Engineer: The target is L-malyl-CoA/beta-methylmalyl-CoA lyase (citE1) from Haloarcula marismortui, and the binder is a nanobody.

Target sequence: MTRLCRTFQTAPAAIPNDNSAKFLVSGLTSKGFQAPDWLVPDIEDGTAPSMKDEAVDNIIEHIPDHADDFAGDILPRVEWAYDDANARERGIEQVTRLAEAVGEELDGFVFPKVGRLDDVRDAAGVIADAERDAGLPEGTLEMAIILETAPGRSDLREICQYATDSRLSGLVFGPVDYTAELGGRTLDGERPRWDGLLEALSNETSAADIVAIGGPFDQLFHERAGVTYYNAEGYADQVAYEATIGIDGSWSLHPKQTEQANRIHMPTVEEMERDLHKIESFNEAKREGTGAVVVDGQMVDEATYKNFANTVKTVRAIDETHPAQTEAYYDDDLLARARDVELIFG

Starting nanobody: QVQLVESGGGMVQPGGSLRLSCAASGFTFSSYEMSWVRRAPGKGPEWVSTISSSGGSTSYADSVKGRFTISRDNAKNTLYLQMNSLKPEDTALYYCARGFEWYYSGKLRYGMDVWGQGTQVTVSS

Computed backbone of the complex, before any changes:
């Protein structure tokens, strides 16, 4: 079963405001379709350099108040960079502090700006050391990394192969830092698409059975005649593209983006009806003694059955974590069928 | 579905007063900042006033400061704009708007994501 991550929502863990934890708490208390599968309290680029310690303090203060009621996973983004010893030192301290204080409430950490495989192994070692020091069972805390450096891209396959038997559970694309490291330029407002990288990311993470997450969409608002309003269409287009090429989840910068991405990553009612019908028909025919049948003009055998089963497994994973979302999205009868159908081939 | 419906506009003489209302539905009204925006004939939108989610903090455009008062009743999901000492230049279509805030690239950003259809205010002799 693929790990659930339709949405990777970063939220600054501190901002220069009387209520510095405002966006962290907003993320922790999200409801309905605004609740992300992964909440990422952001100590790194989302928090000003002068506020990094306050960001850690805010996470320690607020996670215990909300973690029991938060259905998704909580993975802070700490500081790190393959080529900056000071950033690595601060990241080690942040992981150590957070694991000690709230490690039982966290699900893992996100490491930005990773380098080659050896750097990824170093980051995993930081988590392992922090688990031991905090008295946590080995493997309690997962790791996700942001693929946003030239060396990281060069080792993409090796990094994904390492994940097969490690705490590394997801790779996230960081297009802004990646473009900058390559010396890329924006000409006449043209933005790099990176489609080839996203396709490689989808392929290599699928081979390793870990999640792939697309990069942020930073054109968040339209401005028209002095008024600023939310750009729903632009984000929806990016999320739809990511879903069509097999990217498992989308980066969200705000609960409105999370709501859109969660909905777009849901199997549609039509997909559910279609795939359930084929599963149910095959199951009935199997009980009558054949391994392959034609349903609505399509041959259904073990291989094609598994494709239809993936739809049901996805819905069940969402339903287990966020039953309020599946119950709002699907009719009662359709959801009951998805919950109850026997998956003969998995 | 999120909906904002303005009312209370009309025709008034210079120096007069009007009170606008905005009925909100389909969202948790008390969690959002709310704004009034106006559009005069032949002109683009102009921000008028904003009120915090609790009602404890308000701000006004210089052109209306001292004459207009924004308020809200979170129990009734209603936003208000009391307009006094009205001038011909206040003639406009007045909109209620729901605010969003976020922090990105080192800046606290403000935008608006839901609008009403507006209520007409006309100030003329």
């Amino acid at each position: 079963m693929t790990r659930l991550c339709r949405t990777f929502q970063t939220a600054p863990a501190a901002i220069p405001n009387d209520n510095s934890a405002k966006f962290l708490v907003s993320g922790l208390t999200s409801k309905g379709f605004q609740a992300p599968d992964w909440l990422v309290p952001d100590i790194e680029d989302g928090t000003a350099p002068s506020m990094k310690d306050e960001a850690v303090d805010n996470i320690i203060e607020h996670i215990p108040d909300h973690a029991d009621d938060f259905a998704g996973d909580i993975l802070p983004r700490v500081e790190w960079a393959y080529d900056d010893a000071n950033a690595r030192e601060r990241g080690i301290e942040q992981v150590t502090r957070l694991a000690e204080a709230v490690g039982e409430e966290l699900d893992g950490f996100v490491f930005p700006k990773v380098g080659r495989l050896d750097d990824v192994r170093d980051a995993a070692g930081v988590i392992a050391d922090a688990e031991r020091d905090a008295g946590l069972p080995e493997g309690t805390l997962e790791m996700a990394i942001i693929l946003e450096t030239a060396p990281g891209r060069s080792d993409l396959r090796e990094i994904c192969q390492y994940a097969t038997d490690s705490r590394l559970s997801g790779l996230v694309f960081g297009p802004v830092d990646y473009t900058a490291e390559l010396g890329g330029r924006t000409l006449d407002g043209e933005r790099p698409r990176w489609d080839g990288l996203l396709e490689a990311l989808s392929n290599e993470t699928s081979a390793a059975d870990i999640v792939a997450i697309g990069g942020p969409f930073d054109q968040l608002f339209h401005e028209r005649a002095g008024v600023t309003y939310y750009n729903a269409e632009g984000y929806a287009d990016q999320v739809a593209y990511e879903a069509t090429i097999g990217i498992d989840g989308s980066w969200s910068l705000h609960p409105k983006q999370t709501e859109q991405a969660n909905r777009i990553h849901m199997p549609t009612v039509e997909e559910m009806e279609r795939d359930l019908h084929k599963i149910e028909s095959f199951n009935e025919a199997k009980r009558e003694g054949t391994g392959a049948v034609v349903v609505d003009g399509q041959m259904v055998d073990e291989a094609t059955y598994k494709n239809f089963a993936n739809t049901v497994k996805t819905v069940r994973a969402i339903d287990e974590t966020h039953p309020a979302q599946t119950e709002a999205y699907y009719d009662d009868d359709l959801l009951a069928r998805a919950r109850d159908v026997e998956l003969i081939f998995g | 579905q999120v909906q904002l419906v303005e009312s209370g506009g009309g025709m008034v003489q210079p120096g007069g007063s009007l009170r606008l209302s905005c009925a909100a539905s389909g969202f948790t009204f008390s969690s959002y900042e709310m704004s009034w925006v106006r559009r005069a004939p032949g002109k683009g939108p102009e921000w008028v006033s904003t009120i915090s989610s609790s009602g404890g903090s308000t701000s006004y455009a210089d052109s209306v400061k001292g004459r207009f008062t924004i308020s809200r009743d979170n129990a009734k999901n209603t936003l208000y704009l009391q307009m006094n000492s009205l001038k011909p230049e206040d003639t406009a279509l007045y909109y209620c708007a729901r605010g969003f805030e976020w922090y990105y690239s080192g800046k606290l950003r403000y935008g608006m994501d839901v609008w009403g259809q507006g209520t007409q205010v006309t100030v003329s002799s």

Where do they meet?

Analyst: The site includes target Phe23 and Lys256 in helices, Leu220 and His254 in loops, and Phe221, Val227 and Thr228 in strands. The nanobody engages it mainly through CDR3. Numbering is sequential along each chain, not an antibody scheme. All structures and outcomes here are computed, with nothing measured in a lab.

Engineer: Is the CDR3 variant Trp102Gln worse at binding than the starting sequence?

Analyst: No, they're predicted to be comparable. Tryptophan lies against target Leu220, Phe221 and His254, while glutamine keeps only Leu220. New contacts elsewhere, including a hydrogen bond from binder Arg109 to the target's Asp218 backbone, may compensate. The edit isn't kept.

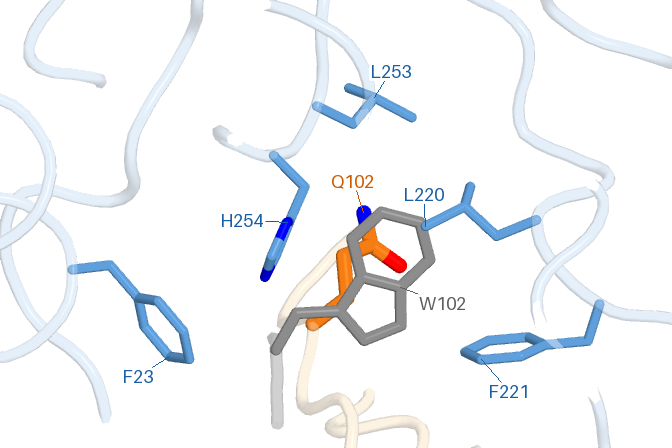
Trp102Gln, with the old side chain gray, the new one orange, and target residues including Leu220, Phe221 and His254 blue. Each close-up shows one of several predicted models, with close polar atoms joined by dashes; the discussion ignores those that don't recur across predictions.

Engineer: What does Phe100Gln do to affinity?

Analyst: It reduces predicted affinity and is dropped. The ring rests against target His254 and Lys256. The variant can't be placed reliably, so a need for nonpolar packing here is only an inference.

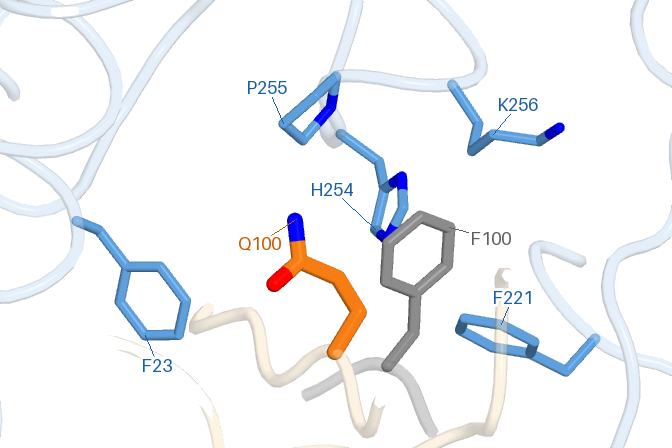
Phe100Gln with target Phe221, His254 and Lys256.

Engineer: Would Trp102Leu compromise the binder's hold?

Analyst: Unlikely; the predicted hold tightens greatly, and this becomes the parent sequence. Leucine keeps target Leu220 and His254 but gives up Phe221, which binder Arg109 now meets. Binder Met112 gains a backbone hydrogen bond with target Tyr230. Since glutamine brings no such benefit, a smaller side chain that is still hydrophobic may let the loop settle better.

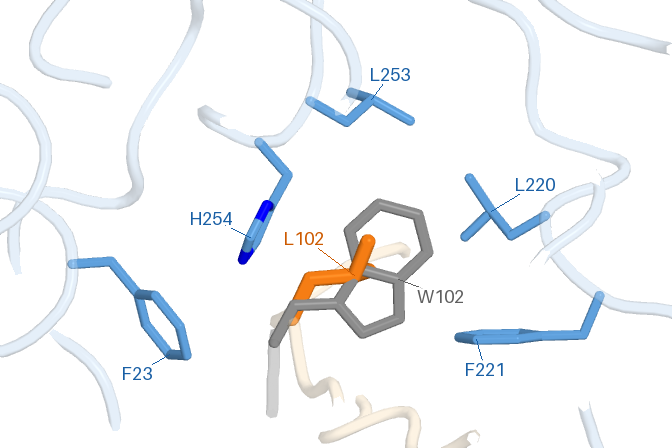
Trp102Leu beside target Leu220, Phe221 and His254.

Engineer: How's binding affected by Leu102Val/Ser105Arg/Lys107Thr?

Analyst: Hardly at all in the prediction, so the parent sequence stays. Valine covers target Leu220 and His254 as leucine does. Arginine adds a salt bridge to target Asp45 where serine has no lasting contact, and binder position 107 has no steady partner either way.

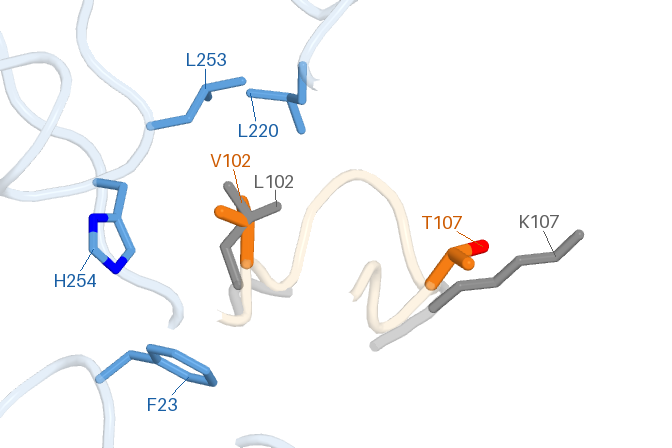
Leu102Val and Lys107Thr with target Phe23, Leu220 and His254.

Engineer: Does Phe100Met/Leu102Ile/Tyr103Leu do anything to binding?

Analyst: Not really; it's predicted to be neutral and isn't kept. Methionine retains target Tyr230, His254 and Lys256 but loses Phe221, while isoleucine adds target Leu253. Binder Leu103 keeps target Pro12 and trades Ile15, Pro16 and Phe23 for Gly46. All three replacements are hydrophobic, which may explain the tolerance.

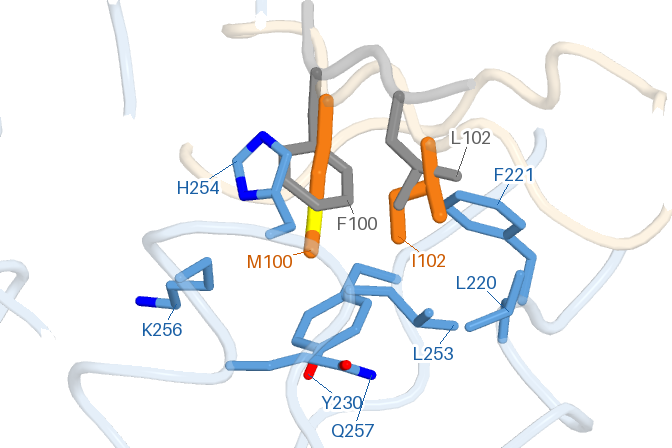
Phe100Met and Leu102Ile among target Leu220, Tyr230, Leu253 and His254.

Engineer: Claim: Phe100Pro/Tyr103Leu/Tyr110Val binds better than the parent sequence. Agree or disagree?

Analyst: Disagree; predicted binding is far worse, and it's discarded. In the parent sequence, Phe100 sits against target Phe221, Tyr230, His254 and Lys256, whereas binder Tyr110 only grazes the target. No dependable arrangement emerges for the variant. Proline may distort the loop, and Tyr103Leu is tolerated in the previous combination, but no edit is isolated.

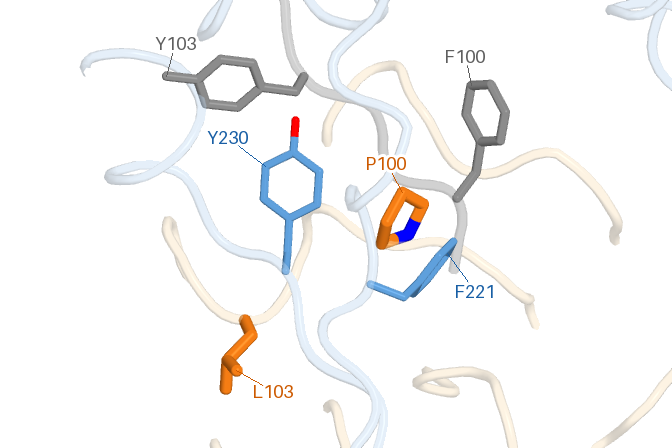
Phe100Pro and Tyr103Leu with target Phe221 and Tyr230, the old binder overlaid on the new pose.

Engineer: Is Leu102Thr/Ser105Arg/Lys107Thr worse at binding than the parent sequence?

Analyst: Yes, it's predicted to be worse and is set aside. Binder Thr102 still meets target Leu220 and His254, and the arginine bridges to target Asp45 and Asp177. Yet only threonine in place of valine separates this from the neutral Leu102Val/Ser105Arg/Lys107Thr. The two are similar in shape, so the cost probably comes from putting a hydroxyl in a largely nonpolar spot.

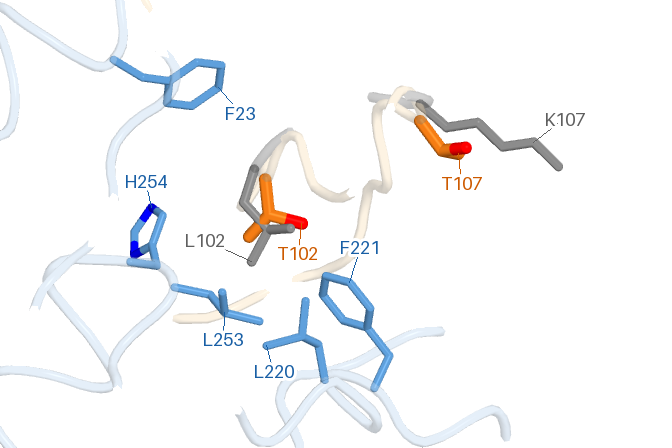
Leu102Thr and Lys107Thr with target Leu220, Phe221 and His254.

Engineer: What does Glu101Lys/Leu102Met/Lys107Thr/Tyr110Thr do to affinity?

Analyst: It raises predicted affinity slightly, and all four edits enter the parent sequence. Flexible methionine keeps leucine's partners and also reaches target Phe221, Tyr230, Leu253 and Gln257. Binder position 101 loses its salt bridge to target Lys22 and its backbone hydrogen bond to His254, and the threonines make little or no contact. Broader packing may outweigh those losses, though the credit can't be assigned.

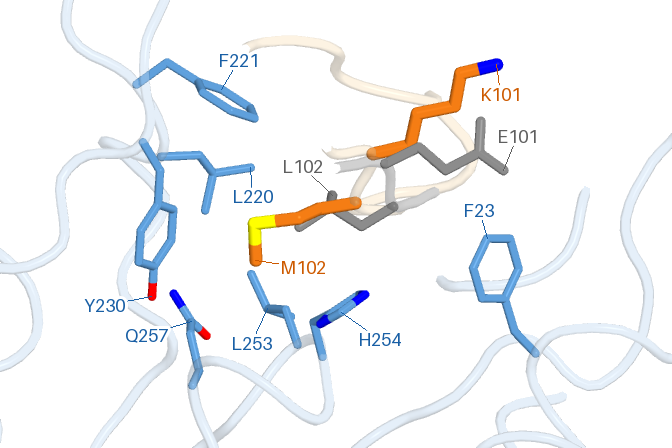
Leu102Met and Glu101Lys with target Leu220, Phe221, Tyr230 and His254.

Engineer: Would Ser105Arg/Leu108Tyr/Thr110Tyr loosen the hold?

Analyst: Unlikely; it's expected to tighten slightly, making this the parent sequence. Binder Tyr108 leans on target Phe23, where the leucine has no steady contact, so aromatic packing may help. Binder Arg105 brushes target Val176, and the restored Tyr110 stays peripheral. Binder Tyr104 also gains target Leu220.

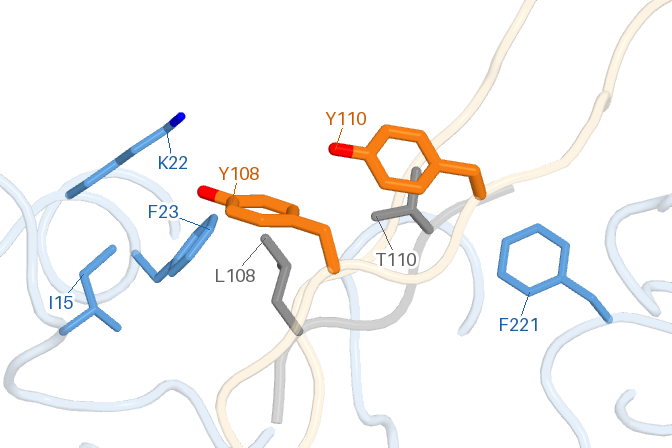
Leu108Tyr and Thr110Tyr with target Ile15, Lys22, Phe23 and Phe221.

Engineer: How's binding affected by Ser31Arg/Met102Val?

Analyst: Predicted binding barely moves, so neither edit is kept. Binder position 31, in CDR1, has no stable contact before or after. Valine loses target Tyr230 but retains Leu220, Phe221 and His254, which appears sufficient here.

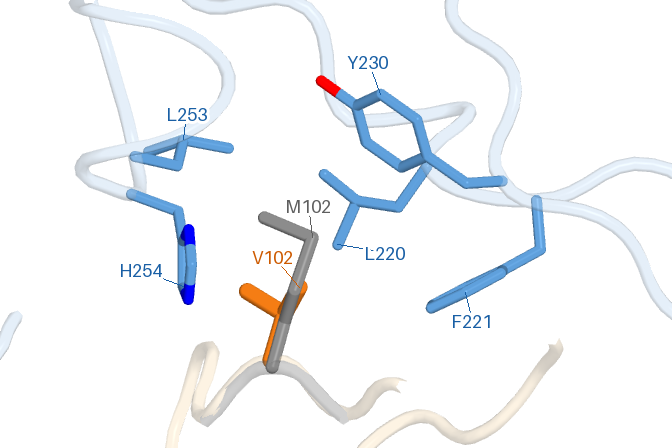
Met102Val beside target Leu220, Phe221, Tyr230 and His254.

Engineer: Does Arg109Lys do anything to binding at all?

Analyst: Not really; it's computed to be neutral, and the parent sequence stands. Both side chains lie against target Phe221, suggesting that either long, positively charged residue serves.

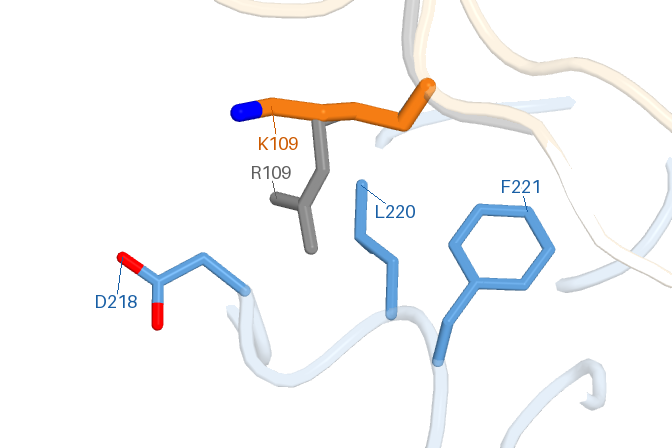
Arg109Lys near target Asp218, Leu220 and Phe221.

Engineer: Claim: Pro88Ser makes a better binder. Agree or disagree?

Analyst: Disagree; it's predicted to be about equal and isn't adopted. Neither residue at this framework position engages the target.

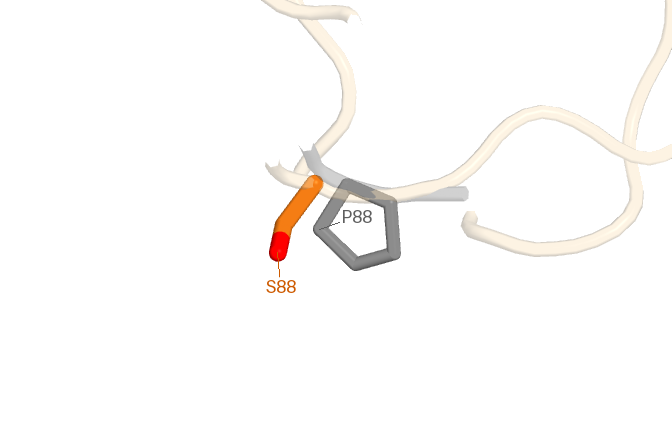
Pro88Ser, with no target residue close enough to draw.

Engineer: Is Lys101Thr/Met102Val/Gly111Ala worse at binding than the parent sequence?

Analyst: Yes, far worse in the prediction, so it's dropped. Binder Thr101 gains contact with target Phe23 and a backbone hydrogen bond to His254. Alanine presses on target Phe221, Thr228 and Tyr230, where glycine only skims the surface. However, valine loses target Leu220 and Tyr230, and binder Phe100 loses target Phe221. Since valine is tolerated earlier, alanine's methyl may be displacing the loop, though Lys101Thr could contribute.

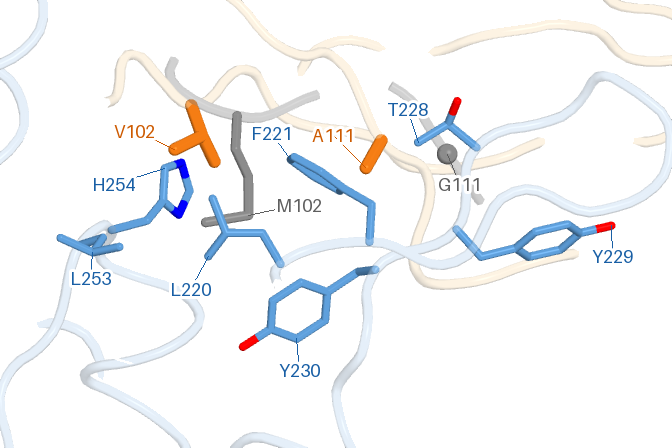
Met102Val and Gly111Ala with target Leu220, Phe221, Thr228 and Tyr230.

Engineer: What does Phe100Val/Gly111Ala/Met112Val do to affinity?

Analyst: It sharply reduces predicted affinity and is rejected. In the parent sequence, Met112 touches target Val227 and pairs its backbone with target Thr228 and Tyr230. The variant has no trustworthy placement, so contacts can't explain the loss. Removing the ring and crowding that pairing are both plausible causes.

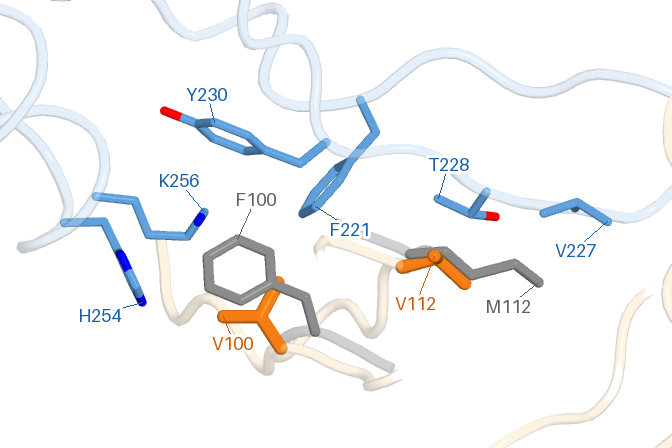
Met112Val and Phe100Val with target Phe221, Val227, Thr228 and Tyr230.

Engineer: Which design is best overall?

Analyst: The one carrying Glu101Lys/Trp102Met/Ser105Arg/Lys107Thr/Leu108Tyr. It's predicted to bind far better than the start, with moderate confidence in its interface.

Final sequence: QVQLVESGGGMVQPGGSLRLSCAASGFTFSSYEMSWVRRAPGKGPEWVSTISSSGGSTSYADSVKGRFTISRDNAKNTLYLQMNSLKPEDTALYYCARGFKMYYRGTYRYGMDVWGQGTQVTVSS

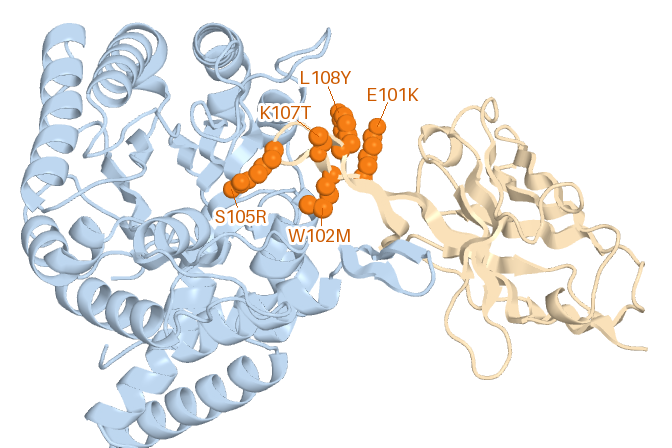
The whole final complex, target pale blue and binder pale orange, with side chains that differ from the start as orange spheres.

Engineer: What does this target want from a binder?

Analyst: The predictions favor hydrophobic packing from CDR3. Binder position 102 suits leucine, methionine, valine or isoleucine against target Leu220 and His254. Position 100 suits a large nonpolar residue, phenylalanine or perhaps methionine, against target Tyr230, His254 and Lys256.

In the best model, binder Tyr103 and Tyr108 cover target Phe23, binder Tyr104 hydrogen-bonds to target Asp218, and binder Asp113 forms a salt bridge with target Lys256. Binder Met112 pairs with the target strand, whose Val227 and Tyr229 meet framework residues including Trp115. None of these is tested alone.

The predictions argue against tryptophan or polar residues at binder position 102 and glutamine at 100. Less certainly, because they occur only in combinations, proline or valine at 100 and alanine at 111 are best avoided. Added salt bridges at position 105 bring no evident gain, so the nonpolar fit comes first.